The target is a deazaflavin-dependent nitroreductase family protein from Mycobacteriales, possibly a single domain of it.

Target sequence: MIKEFRENAGKVAGAYAGVDLILLTTIGAKSGKPHTTPLGPCYRGDTMYVSSFIEDKYPAWWYNIKANPQVRIEFRNKTHQGAGKVLEGVDYDEFAAWVLANNPLLADFQSKVERPIPLVVLTIAGEG

Starting nanobody, numbered sequentially along the chain: QVQLVESGGGSVQAGGSLRLSCAASGTISSIFMIGWFRQAPGKEREGVAALTSTGRIPYYADSVKGRFTVSLDNAKNTVYLQMNSLKPEDTALYYCAALRPGDTPYFPPGNIDYWGQGTQVTVSA

Backbone model:
Amino acid sequence: MIKEFRENAGKVAGAYAGVDLILLTTIGAKSGKPHTTPLGPCYRGDTMYVSSFIEDKYPAWWYNIKANPQVRIEFRNKTHQGAGKVLEGVDYDEFAAWVLANNPLLADFQSKVERPIPLVVLTIAGEG
Amino acid sequence: QVQLVESGGGSVQAGGSLRLSCAASGTISSIFMIGWFRQAPGKEREGVAALTSTGRIPYYADSVKGRFTVSLDNAKNTVYLQMNSLKPEDTALYYCAALRPGDTPYFPPGNIDYWGQGTQVTVSA
């Protein structure tokens, strides 16, 4: 998927061709080495956020962002520096309520699992 | 392990209808999305329709929207593809496919965990 993403300006073939993915690169919490994962970005207005559909654990990039918020975001044919914010506490509760009301796929997934879905807000550097 | 067995393929005239079935067995609780791909001779396998394992969120390729309906019978662990207003362009080998949970909901052929053997659909002009 990563190779196909980079060779095709961020587009990948499949049932839902035309779904734009990002490549999120985080700094390993223990190793200090880069870790790259393809993710489907979601939006609340202009705010970009990401989640995961893994049922039994939080993903490595979630832990990495908690330890070091510095990220790299590849989208289409551009690479951006940015930051991730793991939502917790009251900020999580407010944002999650909105997500469950407005994002049917994540709401459907949350109904399947007891673990609260991870929510991370992504910000691209130099955009304000 | 998940096993997927398709049935319901056949030959029809253009404008006709067919209903494909995909019976799922094994560790089906581990499935996040299930759906249909097709492959015409000499072409790449393409996505047709899919839905989440709860049966609530369907997705369709633009070429089949309004003509095809995907649905799930939880009691039988069976996914259906109702194909109406069939065209010769719909002639293909149709595959059932299933995806385990992961970081992305994207359902591309290279990301599919389980495939069926396929069922042939032939639409005559």

All structures and binding outcomes described here are computed predictions, not measurements.

## Candidate 1: S53Y/Y106K/N111L

Think of S53Y/Y106K/N111L as a large predicted downgrade from the reference, the best design so far, which is here the starting nanobody. In the reference, CDR2 Ser53 hydrogen-bonds to target Lys112, CDR3 Tyr106 lies against target Tyr16 and Val19, and Asn111 meets target Met1. The variant has no reliable placement. Putting a charge where an aromatic ring covers nonpolar surface may be costly, but any of the three substitutions could be responsible.

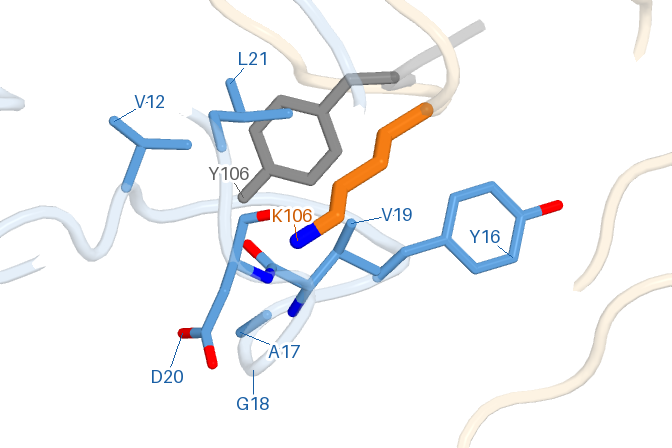
Y106K, laid onto the earlier design's pose near target Tyr16, Val19 and Leu21, with the old side chain gray, the new one orange and target residues blue. Here and below, any dashes link polar atoms that lie close in one sampled model; the text goes by what most predictions agree on, which may be fewer bonds.

## Candidate 2: G110S

Set against the reference, the G110S variant is predicted to bind far better. Neither glycine nor serine at this CDR3 position keeps a steady contact with the target, so the contacts do not explain the gain. Serine allows fewer backbone conformations and may steady the loop. This design becomes the reference.

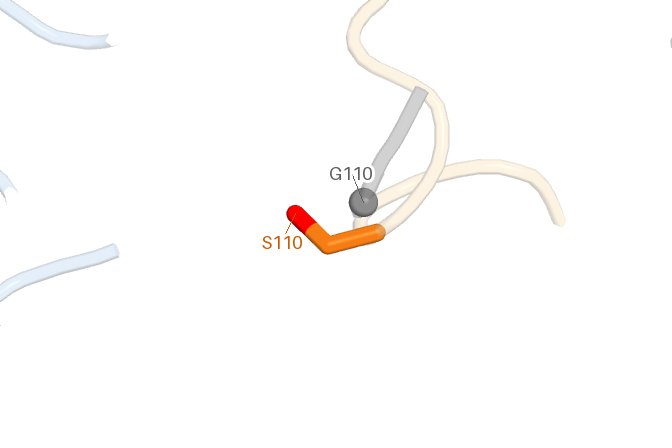
G110S, with no target residue close enough to be drawn.

## Candidate 3: S29F/Y59Q/T104I

The modelled interaction of the S29F/Y59Q/T104I variant is much weaker than that of the reference. Binder Tyr59 originally rests on target Tyr16, while Ser29 only grazes target Glu55 and Thr104 brushes the target's Pro38 to Gly40 stretch and Phe53. No dependable pose emerges, so lost packing at 59 cannot be told apart from crowding at the other sites. The reference stays.

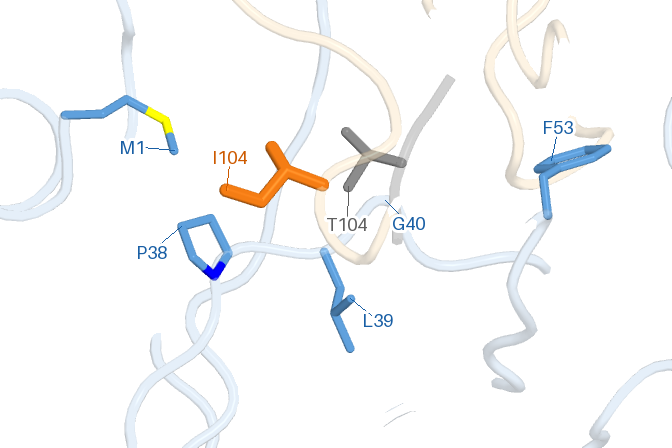
T104I beside target Met1, Pro38, Leu39, Gly40 and Phe53.

## Candidate 4: G102K/P105I/N111D

The binder with G102K/P105I/N111D roughly matches the reference in predicted binding. Lys102 keeps the glycine's backbone hydrogen bonds to target Phe53 and Ile54, as main-chain bonds need no particular side chain. Ile105, nonpolar like proline, still sits against target Phe53 and Leu105, while Asp111 largely lets go of target Met1. Binder Phe37, Ala50 and Ile57 pick up contacts with target Ala15, Tyr16 and Leu105, respectively, without net benefit. These substitutions are not kept.

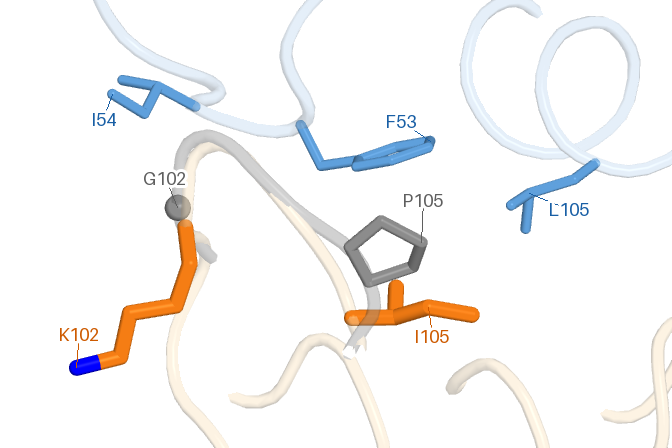
G102K and P105I with target Phe53, Ile54 and Leu105.

## Candidate 5: F32L/Y59R/T104L

For this binder, F32L/Y59R/T104L is predicted to help binding. CDR1 Leu32 takes over the phenylalanine's contact with target Phe53 and Phe109, and Arg59 lies against target Tyr16 as the tyrosine did. The clearest change is at binder position 104: where threonine only skimmed the surface, leucine settles among target Met1, Leu21, Pro38 and Leu39.

Filling that nonpolar patch is a plausible source of the gain, though no variant isolates it. Binder Thr52 and Ile57 also gain packing with target Asp108 and Leu105, respectively. All three substitutions enter the reference.

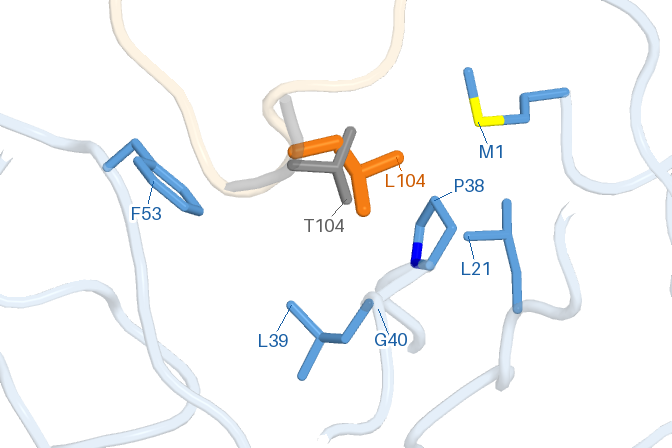
T104L with target Met1, Leu21, Pro38, Leu39, Gly40 and Phe53.

## Candidate 6: I31V/R56Y/G102A

I31V/R56Y/G102A yields a much looser predicted binder, and the reference stays. The variant finds no settled position on the target. Binder Ile31 and Gly102 make their bonds through the backbone, to target Lys112 and to Phe53 and Ile54, and 102 has already accepted lysine in another combination. That casts suspicion, without proof, on R56Y: tyrosine cannot reproduce the arginine's salt bridge to target Asp108 and may also lose its hydrogen bond to Ser111.

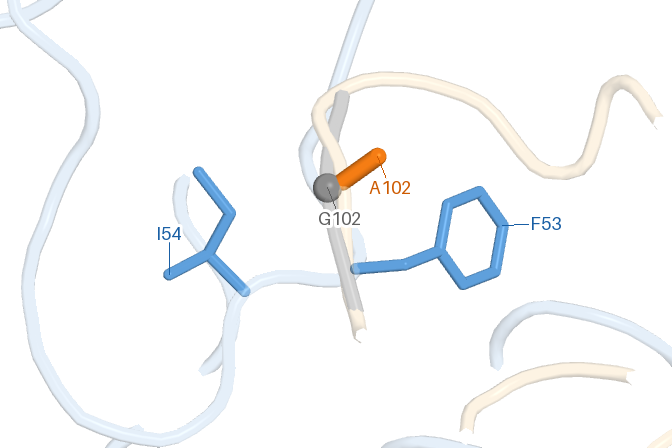
G102A beside target Phe53 and Ile54.

## Candidate 7: T54S

Think of T54S as a downgrade to predicted binding. In CDR2, Thr54 both hydrogen-bonds to target Asp108 and nestles against it. Serine keeps the bond but loses the packing, which suggests that threonine's methyl group matters. New contacts from binder Ala50 to target Tyr16 and from Arg59 to target Leu105 do not make up the difference, and threonine stays.

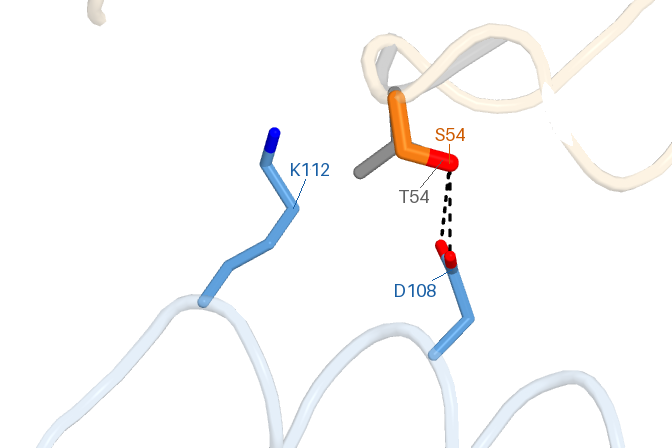
T54S with target Asp108 and Lys112.

## Candidate 8: T54I/P101F/L104M

Compared with the reference, the T54I/P101F/L104M variant has far inferior predicted binding. Isoleucine lacks the hydroxyl that binder Thr54 offers target Asp108. Phenylalanine puts a bulky ring where Pro101 meets target Glu55, and methionine reshapes the side chain that fills the patch around target Leu21 and Leu39. With no trustworthy pose, the loss cannot be assigned to any one change, and none is kept.

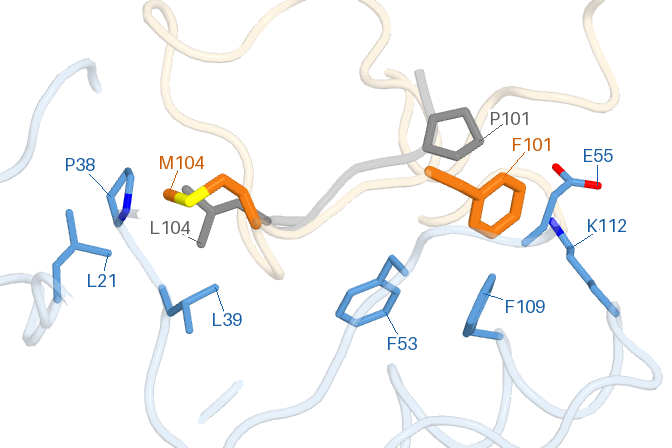
L104M and P101F among target Leu21, Pro38, Leu39, Phe53, Glu55 and Phe109.

## Candidate 9: D103L

The interaction made by the D103L variant loses much of its predicted strength. CDR3 Asp103 fits against target Thr37 and Leu39 and hydrogen-bonds to target Ser52 and Trp61. Leucine is similar in size but its side chain accepts no hydrogen bonds, and the variant cannot be docked with confidence. Shape alone appears insufficient here, and aspartate stays.

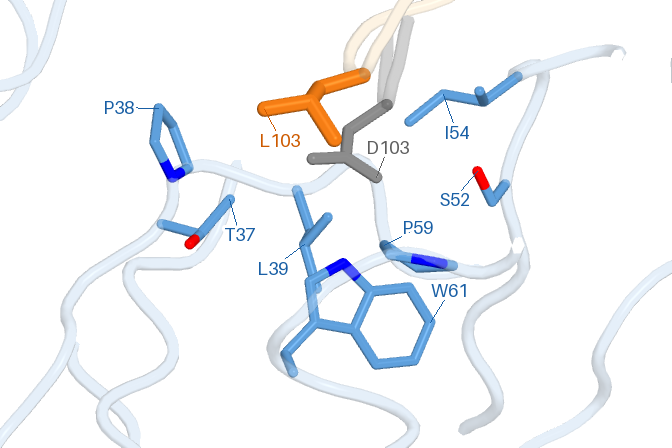
D103L with target Thr37, Leu39, Ser52 and Trp61.

## Candidate 10: P58A

The binder with P58A is predicted to perform about as well as the reference. This CDR2 position has no lasting target contact as either proline or alanine, and the loop apparently does not depend on proline's rigidity. The reference is unchanged.

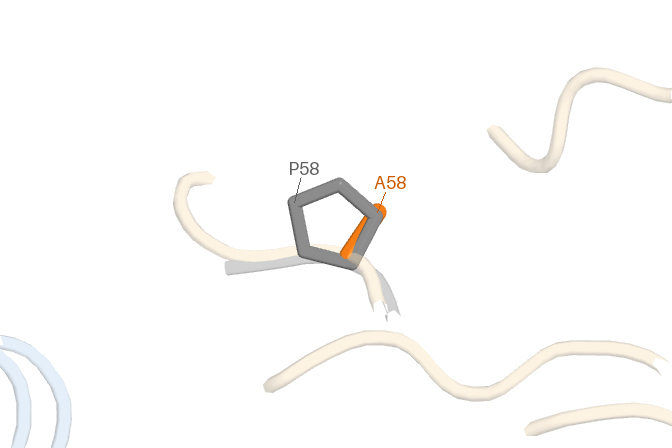
P58A, with no target residue near enough to be drawn.

## Candidate 11: D103Y

For this binder, D103Y severely hinders predicted binding. The variant has no credible pose. Tyrosine can form hydrogen bonds, but its hydroxyl sits at the far end of a large ring. It probably can neither fit beside target Thr37 and Leu39 nor meet Ser52 and Trp61 as aspartate does, so aspartate is retained.

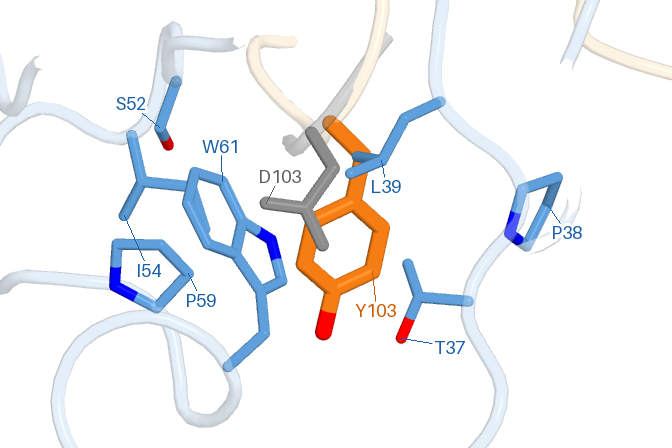
D103Y with target Thr37, Leu39, Ser52 and Trp61.

## Candidate 12: G102L/L104F/P109F

G102L/L104F/P109F gives a far looser binder in the prediction and is dropped. All three substitutions add bulk to CDR3: at Gly102, which pairs with the backbone of target Phe53 and Ile54; at Leu104, already seated in its nonpolar patch; and at Pro109, which has no steady target contact in the reference. Crowding or a changed loop shape could be the cause, but the placement is too uncertain to tell.

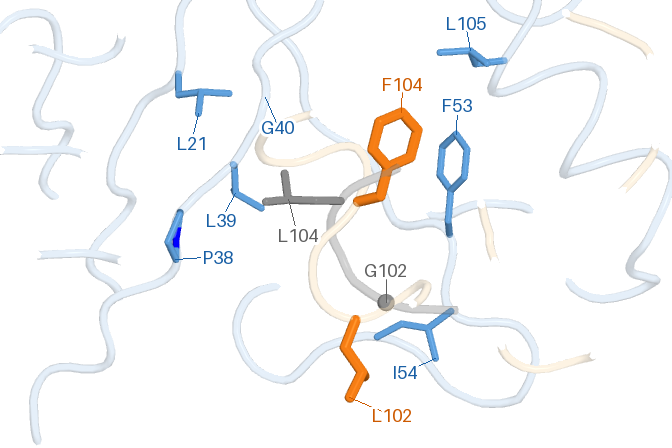
L104F and G102L near target Leu21, Pro38, Leu39, Phe53 and Ile54.

## Candidate 13: S29G/R56Q/D103N

Think of S29G/R56Q/D103N as a predicted downgrade. Binder Asn103 preserves the aspartate's packing and its hydrogen bonds to target Ser52 and Trp61, and Gly29 grazes target Glu55 as serine did. Gln56 still touches target Asp108, but the salt bridge and the hydrogen bond to target Ser111 are gone. That is the most visible loss, although removing the charge at 103 may also count. Added packing from binder Thr54 to target Lys112 and from Arg59 to target Leu105 does not compensate, and the reference stays.

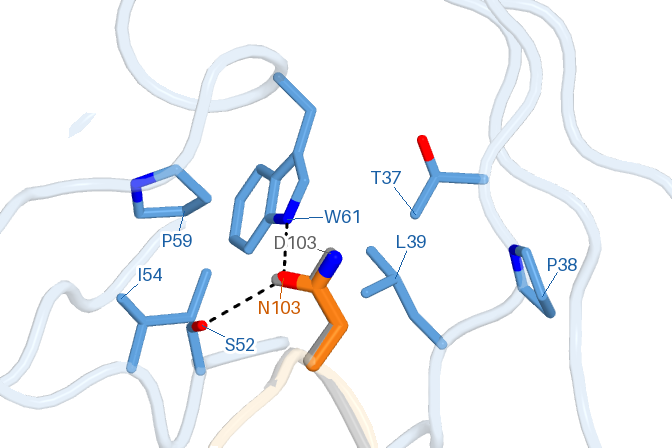
D103N with target Thr37, Leu39, Ser52 and Trp61.

## Candidate 14: S53Q

Set against the reference, the S53Q variant shows inferior predicted binding. Binder Gln53 hydrogen-bonds to target Lys112 just as serine does, so the contacts leave the loss unexplained. A longer, more flexible side chain may pay more to hold the same bond. Serine stays.

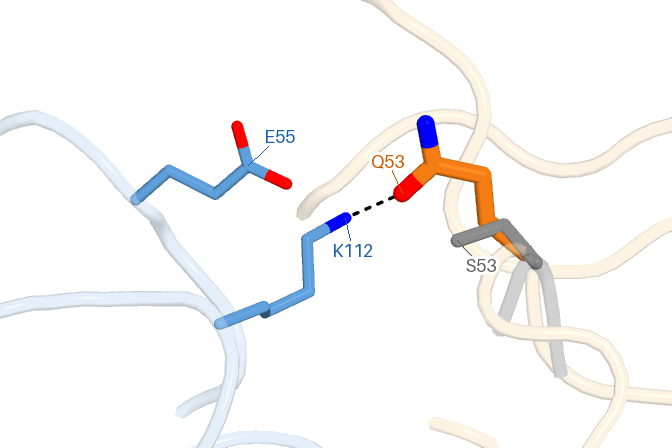
S53Q with target Glu55 and Lys112.

## Candidate 15: R59F/Y106W/P108W

The modelled interaction of the R59F/Y106W/P108W variant keeps about the strength of the reference. Trp106 covers target Val19 and Leu21 as tyrosine does, and Trp108 extends the proline's contact with target Val12 to Met1 and Leu21. However, Phe59 trades target Tyr16 for Leu105, while binder Thr52 and Ile57 lose their packing with target Asp108 and Leu105, respectively. Gains and losses may cancel, and the substitutions are not kept.

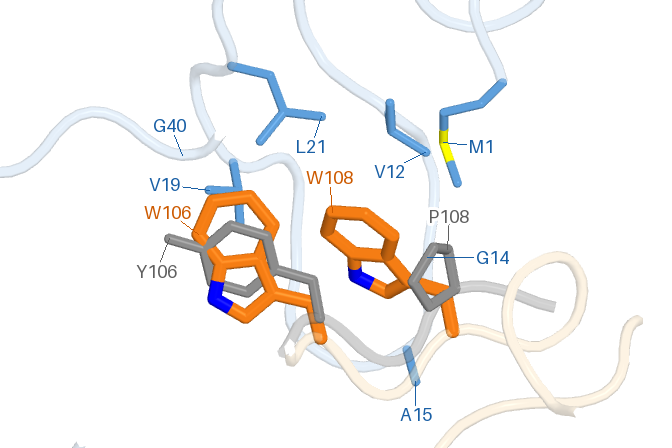
Y106W and P108W with target Met1, Val12, Val19 and Leu21.

## Candidate 16: D103S

The binder with D103S is predicted to underperform the reference badly. No convincing pose is found. Serine is polar, but probably too short to bridge target Ser52 and Trp61 or to fill the space by Thr37 and Leu39. Together with leucine, tyrosine and asparagine, it points to a site that needs both aspartate's shape and its hydrogen bonding. Aspartate stays.

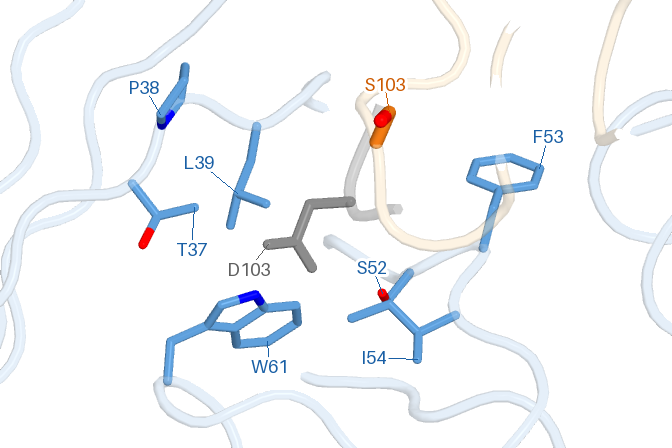
D103S, laid onto the earlier design's pose, with target Thr37, Leu39, Ser52 and Trp61.

## Candidate 17: M33L/P58A/P105A

For this binder, M33L/P58A/P105A improves predicted binding. Binder positions 33 and 58 make no steady target contact before or after, and Ala105 keeps the proline's contact with target Phe53 and Leu105. Binder Ile57 actually loses touch with target Leu105, so the contacts do not account for the gain. Since P58A was neutral alone, an effect of M33L or P105A on loop shape is a reasonable guess. All three are carried into the reference.

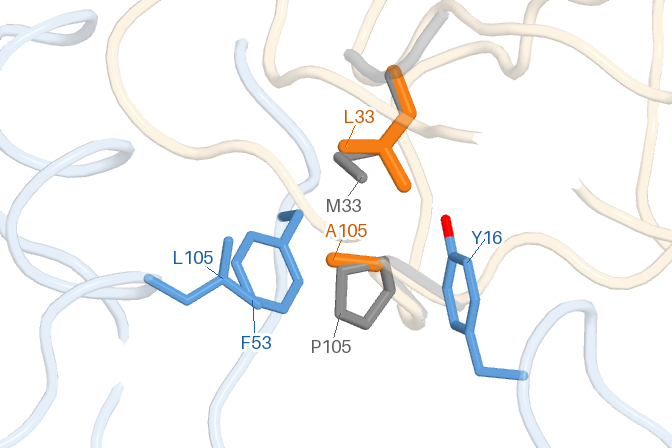
P105A and M33L with target Tyr16, Phe53 and Leu105.

## Candidate 18: P101W/Y106M/N111Y

P101W/Y106M/N111Y yields a much looser predicted binder and is not kept. In the reference, binder Tyr106 now hydrogen-bonds to the backbone of target Val12, Ala13 and Gly14 and also lies against Val19 and Leu21. Methionine offers neither its ring nor its hydroxyl. Large rings also replace binder Pro101, beside target Glu55, and Asn111, beside target Met1. The variant's position is unresolved, so the individual effects are unknown.

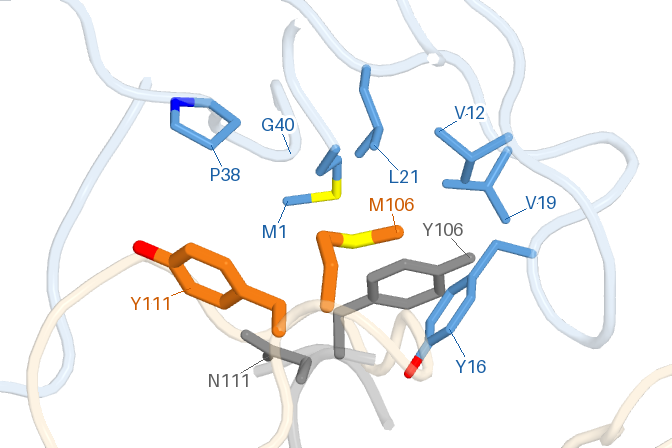
Y106M and N111Y with target Met1, Val12, Tyr16, Val19 and Leu21.

## What the predictions favor

The best design is candidate 17, which carries F32L/M33L/P58A/Y59R/T104L/P105A/G110S and is predicted to bind far better than the starting nanobody, with a confidently modelled interface.

Final sequence: QVQLVESGGGSVQAGGSLRLSCAASGTISSILLIGWFRQAPGKEREGVAALTSTGRIARYADSVKGRFTVSLDNAKNTVYLQMNSLKPEDTALYYCAALRPGDLAYFPPSNIDYWGQGTQVTVSA

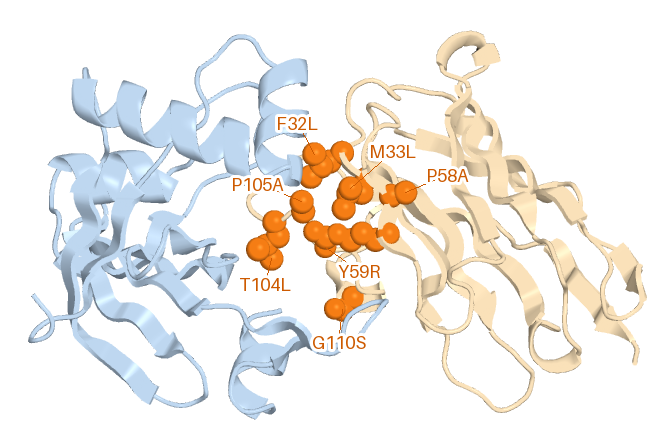
The final complex, with the target pale blue, the binder pale orange and the side chains that differ from the start as orange spheres.

In CDR3, the predictions favor aspartate at 103, bonded to target Ser52 and Trp61, next to backbone pairing between binder 102 and target Phe53 and Ile54. Leucine at 104 suits the nonpolar patch of target Met1, Leu21, Pro38 and Leu39, and an aromatic residue at 106 suits target Val19 and Leu21. Serine is favored at 110, and in the final model it hydrogen-bonds to target Glu4.

In CDR2, they favor polar partners for the target helix bearing Asp108, Ser111 and Lys112: threonine at 52 and 54, serine at 53 and arginine at 56. Binder Arg59 covers target Tyr16. Modest nonpolar side chains suffice around target Phe53, with binder Leu32 also reaching target Phe109 and Ala105 reaching target Leu105.

The clearest things to avoid are leucine, tyrosine or serine at binder 103, trimming Thr54 to serine, and lengthening Ser53 to glutamine. Removing Arg56, putting a nonaromatic residue at 106 or placing a large ring at 101 also accompanies weaker predicted binding, though only in combination with other substitutions.